Interviewer: How does a nanobody grip a site where greasy and aromatic side chains lie among charged groups and loop backbone that needs hydrogen-bond partners?

Designer: It has to cover nonpolar surface while compensating polar groups for the water they lose. That is the problem posed by this target, a DUF4442 domain-containing protein from Gammaproteobacteria. Nothing here is measured; all structures and effects on binding are a model's predictions.

Interviewer: The target sequence is: MLETLAPYYCEVSIKKHAAVLNHLDTIHAIAICNLAELAAGTMTDASVPKTHSWILKGMQVEYLKKATTDLRAIATPTKLNIEWHEIAEYQVNVEVLDMAQETVCRALITMWVSPKKKKINKRA

The starting nanobody is: QLQLVESGGGLVQAGGSMRLSCAASGTIIDYLMGWHRQAPGKQRELVAKIVKSATNYDDSVKGRFTISRDNTKNTVYLQMNSLKVEDTAVYYCAALLVSPGSETYWGQGTQVTVSS

Numbering is sequential along each chain, with no antibody scheme. Each step makes one substitution in the parent sequence, meaning the best binder so far. What comes of isoleucine in place of Val51, in CDR2?

Designer: It is predicted to leave binding about the same. Both side chains rest against the target's Tyr9, and the extra carbon finds no new partner. Valine stays.

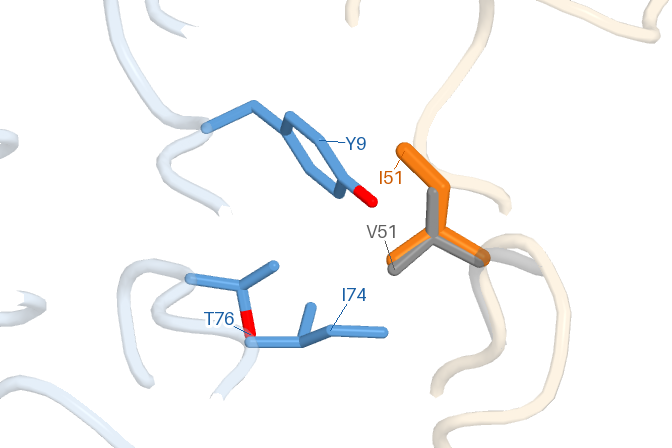
Isoleucine (orange) in place of Val51 (gray), with target residues Tyr9, Ile74 and Thr76 in blue. The close-ups each come from a single predicted structure, whose polar contacts are dashed; a bond that most other predictions lack is treated as absent in the text.

Interviewer: And leucine in place of Ser102, in CDR3?

Designer: That is predicted to impair binding severely. Serine only grazes the target's Tyr8, and with leucine the nanobody cannot be placed reliably. The loop may lack room for it.

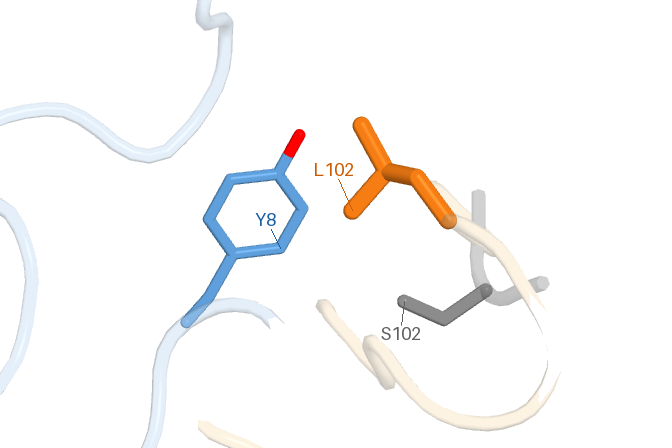
Leucine in place of Ser102, overlaid on the parent pose beside target Tyr8.

Interviewer: What about lysine in place of Ser53, in CDR2?

Designer: Predicted binding hardly moves. A hydrogen bond to the target's Gln101 gives way to packing against the same residue, apparently an even trade. Serine remains.

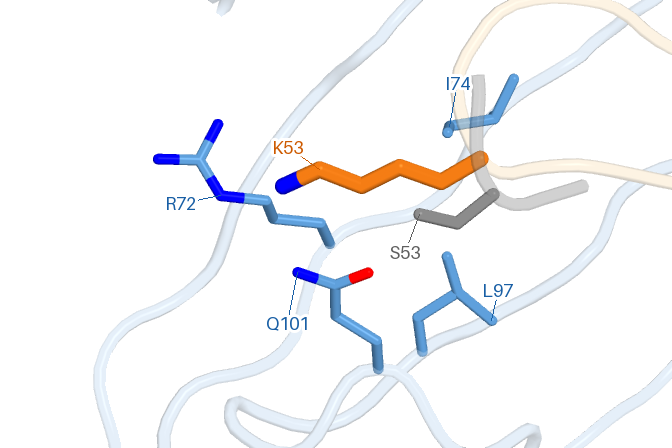
Lysine in place of Ser53, with target Arg72, Ile74, Leu97 and Gln101.

Interviewer: How does valine in place of Ser102 fare?

Designer: It is predicted to impair binding sharply. Serine's light touch on the target's Tyr8 is replaced by an uncertain pose. Valine is smaller than leucine, but branching next to the backbone may restrict the loop.

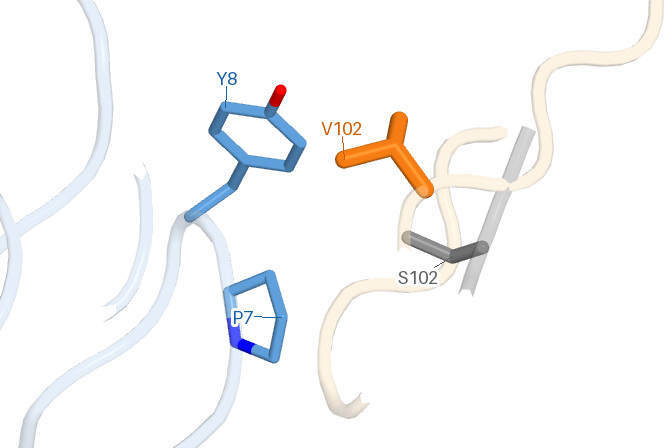
Valine in place of Ser102, overlaid on the parent pose beside target Pro7 and Tyr8.

Interviewer: And phenylalanine in place of Ser102?

Designer: This too is predicted to impair binding greatly. A ring could in principle stack on the target's Tyr8, yet no dependable complex emerges. The parent sequence keeps serine.

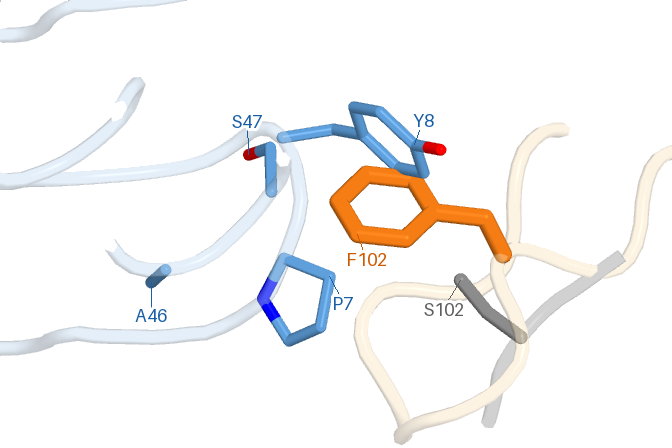
Phenylalanine in place of Ser102, overlaid on the parent pose with target Pro7, Tyr8, Ala46 and Ser47.

Interviewer: Next door, what does aspartate in place of Gly101 do?

Designer: Binding is predicted to stay much as it is. Glycine only brushes the target's Pro7, and aspartate makes no lasting contact, so little seems at stake in this pose. Glycine stays.

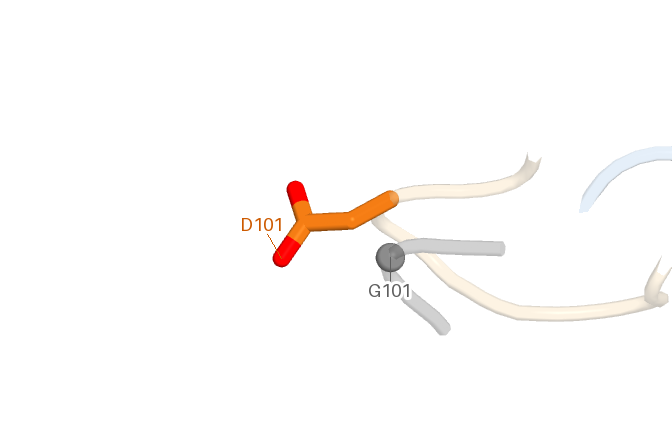
Aspartate in place of Gly101, with no target residue near enough to draw.

Interviewer: What about asparagine in place of Thr55, in CDR2?

Designer: No real change in binding is predicted. Either polar side chain just skims the target's Glu95, which suggests a peripheral position. Threonine is retained.

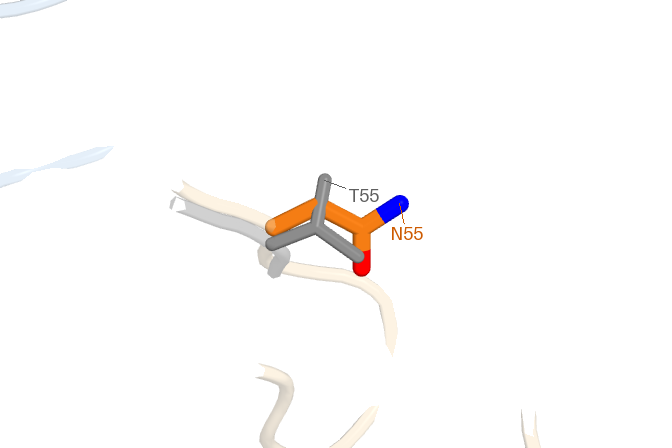
Asparagine in place of Thr55, with no target residue close enough to show.

Interviewer: And valine in place of Leu96, in CDR3?

Designer: That step is predicted to impair binding. Leucine lies against the target's Tyr8 and Leu80, whereas valine leaves the pose in doubt. The shorter side chain probably cannot span both.

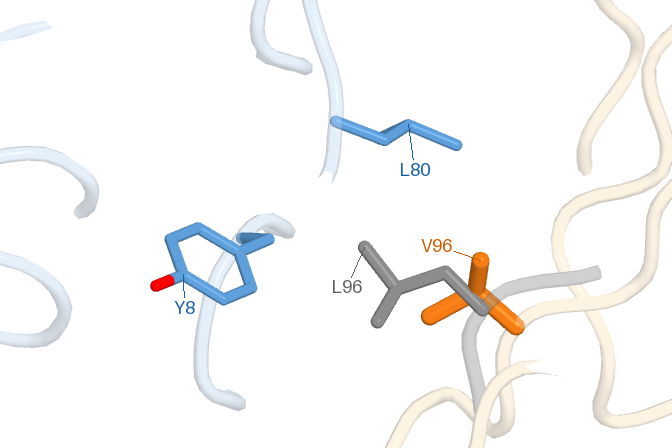
Valine in place of Leu96, with target Tyr8 and Leu80.

Interviewer: What follows from asparagine in place of Lys49, in CDR2?

Designer: It is predicted to impair binding badly. Lysine hydrogen-bonds to the target's Thr76 and Asn93 and to the backbone of Thr76 and Pro77, while leaning on Leu80 and Asn93. Asparagine yields no trustworthy pose, perhaps because it lacks lysine's reach and charged tip. The parent sequence is still the starting one.

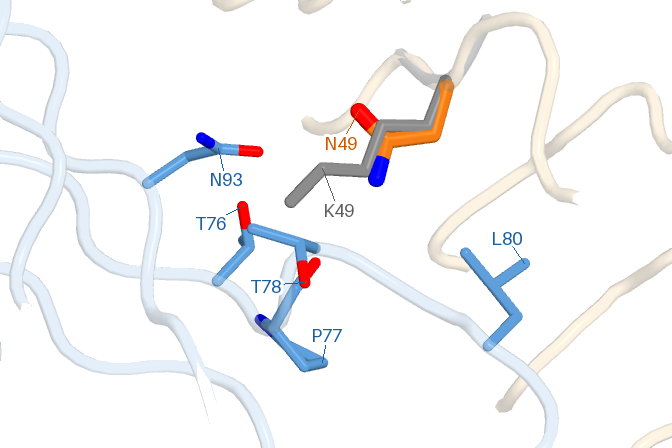
Asparagine in place of Lys49, overlaid on the parent pose with target Thr76, Pro77, Thr78, Leu80 and Asn93.

Interviewer: How about glycine in place of Ser102?

Designer: This is predicted to improve binding, and it enters the parent sequence. A glancing contact with the target's Tyr8 becomes a hydrogen bond from glycine's backbone. The pose shifts: the binder's Val98 meets target Pro7, while its Lys49 gives up hydrogen bonds to target Asn93 and the Thr76 backbone. Given the results with larger residues, the loop likely benefits from minimal bulk or glycine's backbone freedom.

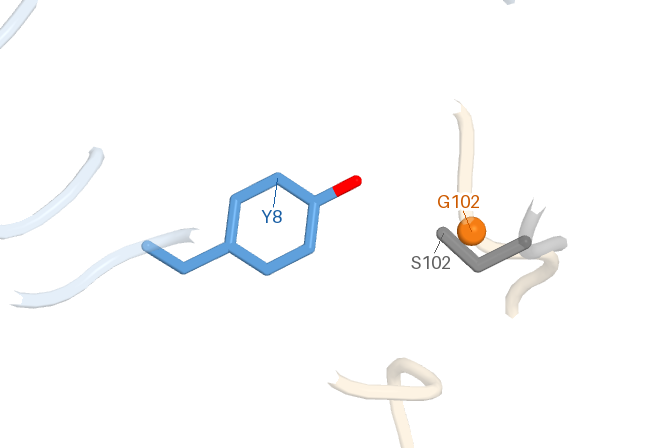
Glycine in place of Ser102 beside target Tyr8, with the earlier binder overlaid on the new pose.

Interviewer: What does valine in place of Thr104 do, further along CDR3?

Designer: It is predicted to impair binding, so threonine stays. Threonine hydrogen-bonds to the backbone of the target's Leu80 and rests on Asn81; valine scarcely reaches Leu80. Their shapes are similar, which points to the missing hydroxyl, though contacts elsewhere change too.

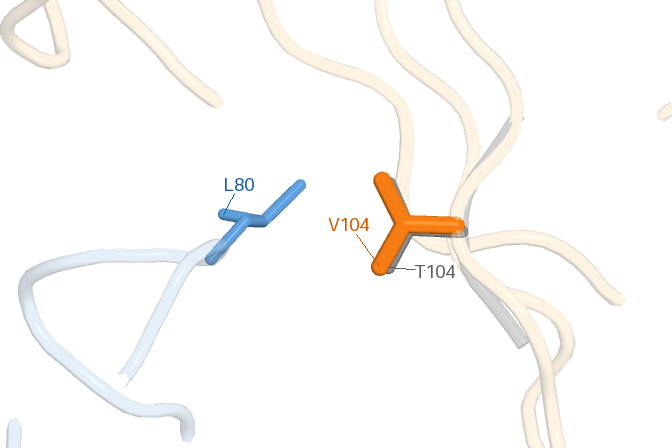
Valine in place of Thr104 beside target Leu80, with the earlier binder overlaid on the new pose.

Interviewer: And lysine in place of Leu96?

Designer: That substitution is predicted to impair binding heavily. Where leucine nestles against the target's Tyr8 and Leu80, lysine gives no credible arrangement. Burying a charge in that nonpolar patch is presumably costly.

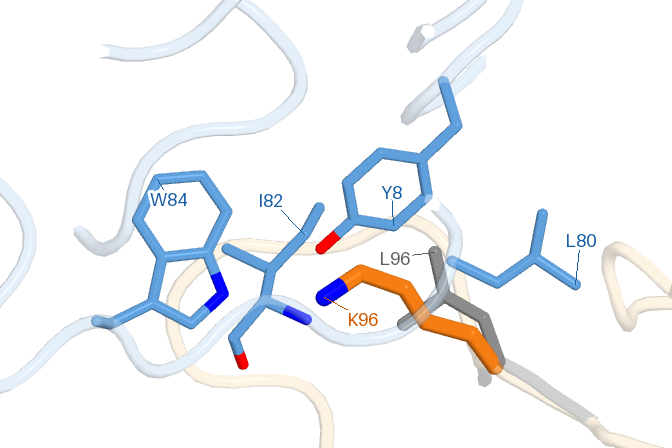
Lysine in place of Leu96, overlaid on the parent pose with target Tyr8, Leu80, Ile82 and Trp84.

Interviewer: What about isoleucine in place of Lys52, in CDR2?

Designer: Predicted binding holds roughly level. Lysine contacts the target's Thr4 and Tyr9, and isoleucine keeps only Tyr9. The charge seems dispensable, but the parent sequence is unchanged.

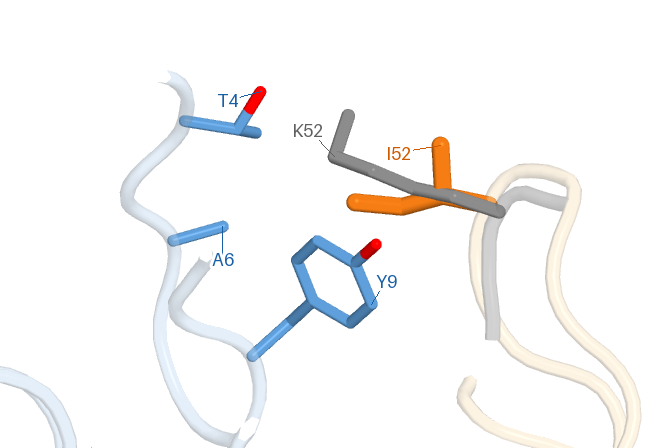
Isoleucine in place of Lys52, with target Thr4, Ala6 and Tyr9.

Interviewer: How does leucine in place of Gly101 fare?

Designer: It is predicted to impair binding and is dropped. Gly101 now shares a backbone-to-backbone hydrogen bond with the target's Ser47. Leucine holds no steady contact, and the pose moves, costing the binder's Lys49 its packing on target Thr76 and Leu80. A side chain may disturb this loop's fit.

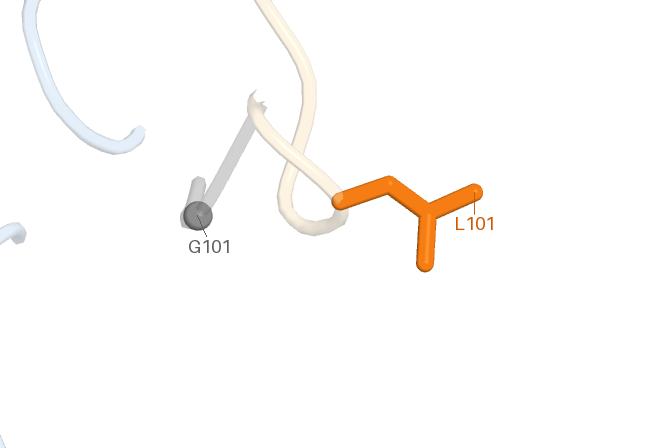
Leucine in place of Gly101, with the earlier binder overlaid on the new pose and no target residue drawn.

Interviewer: And proline in place of Leu97, also in CDR3?

Designer: Proline is predicted to improve binding and is carried forward. Both residues merely graze the target's Tyr8, so their own contacts don't explain it. Elsewhere, the binder's Leu32 gains packing on target Tyr8, its Leu96 reaches target Ile82, and its His36 hydrogen-bonds to the target's Leu80 backbone, while some other contacts lapse. Proline's ring may hold the loop in a useful shape.

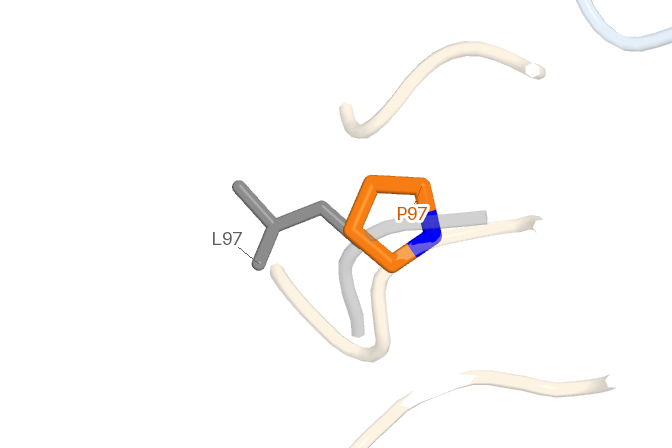
Proline in place of Leu97, with no target residue near enough to draw.

Interviewer: In this parent sequence, what does aspartate in place of Gly101 do?

Designer: Here it is predicted to impair binding severely. Glycine's backbone bonds to the target's Ser47, while aspartate leaves no reliable pose. The same substitution is neutral in the starting design, which lacks that bond, so tolerance seems to depend on how the loop sits. Glycine stays.

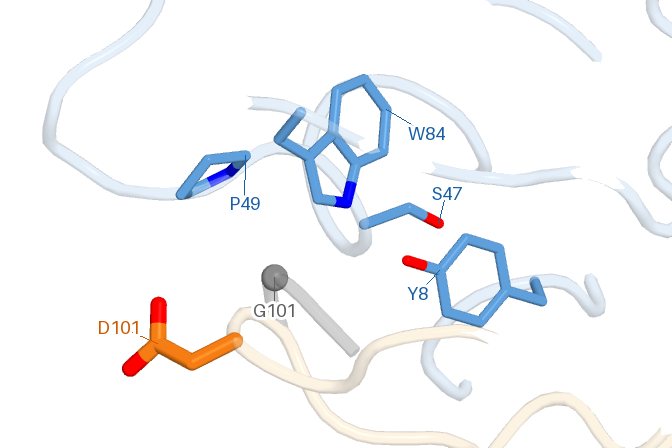
Aspartate in place of Gly101, overlaid on the parent pose with target Tyr8, Ser47, Pro49 and Trp84.

Interviewer: What about tyrosine in place of Ala54, in CDR2?

Designer: It is predicted to improve binding greatly, and joins the parent sequence. Alanine has no stable contact by this stage. Tyrosine lies against the target's strand residues Tyr9, Ile74, Thr76 and Glu95, and hydrogen-bonds to Glu95. Its ring plausibly covers unused surface while its hydroxyl suits the acidic edge. The binder's Asp59 also gains a salt bridge with target Arg106.

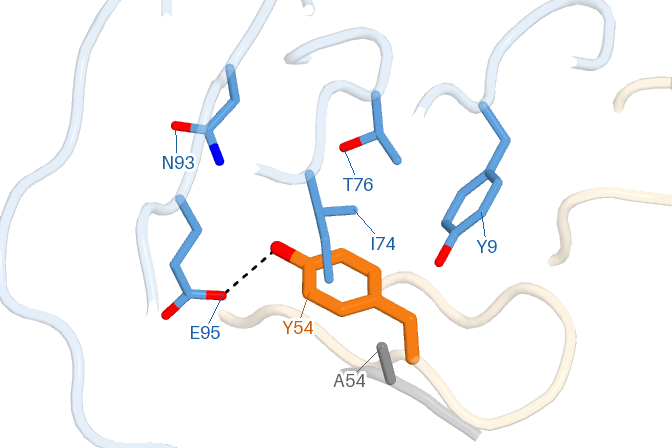
Tyrosine in place of Ala54, with target Tyr9, Ile74, Thr76, Asn93 and Glu95.

Interviewer: And isoleucine in place of Val98, in CDR3?

Designer: That is predicted to make little difference to binding. Either residue sits against the target's Pro7, and although the binder's Lys49 regains packing on target Thr76, valine appears sufficient and stays.

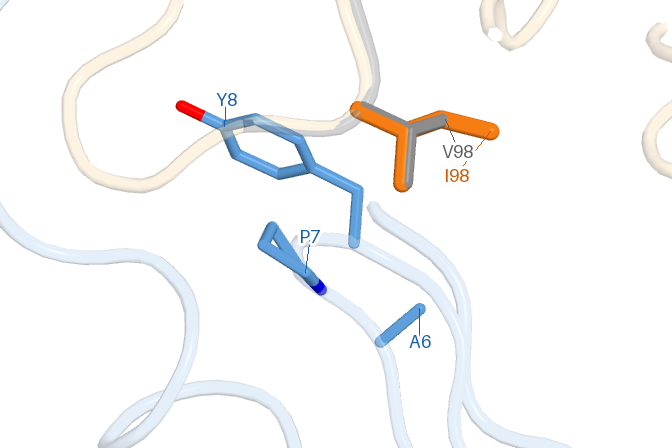
Isoleucine in place of Val98, with target Ala6, Pro7 and Tyr8.

Interviewer: Which variant ranks highest overall?

Designer: The one carrying Tyr54, Pro97 and Gly102. It is predicted to bind far better than the start, with a confidently modelled interface.

Its sequence is: QLQLVESGGGLVQAGGSMRLSCAASGTIIDYLMGWHRQAPGKQRELVAKIVKSYTNYDDSVKGRFTISRDNTKNTVYLQMNSLKVEDTAVYYCAALPVSPGGETYWGQGTQVTVSS

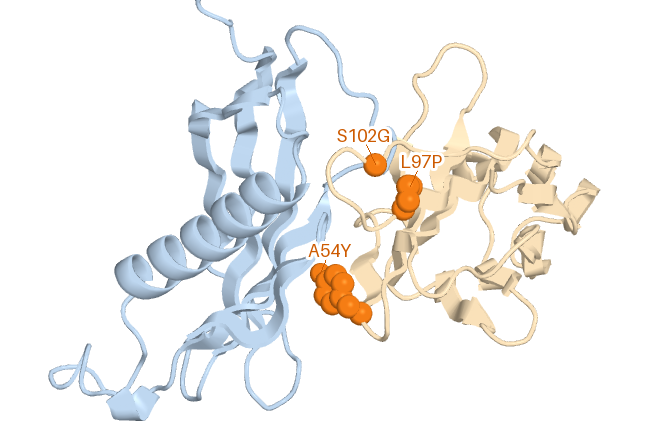
The whole final complex, with the target pale blue, the binder pale orange and side chains that differ from the start as orange spheres.

Interviewer: So what does this target want from a binder?

Designer: The predictions favor nonpolar cover for its loops, combined with hydrogen bonds to their backbone. The binder's Leu32, His36 and Ala94 gather around target Leu80, its Leu96 spans target Tyr8 and Ile82, and its Val98 and Pro100 cover target Pro7. Long, charged Lys49 and hydroxyl-bearing Thr104 on the binder reach the target's backbone, as does its Glu103, at target Trp84.

They also favor tyrosine at binder position 54 to cover the strands, proline at 97, and glycines at 101 and 102, whose backbones bond to the target's Ser47, Tyr8 and Trp84. Binder positions 51, 52, 53, 55 and 98 tolerate the one alternative each receives, without gain. The predictions argue against shortening or charging the binder's Leu96, exchanging its Lys49 for asparagine, removing its Thr104 hydroxyl, putting hydrophobic bulk at 102, or adding a side chain at 101 once that backbone meets the target.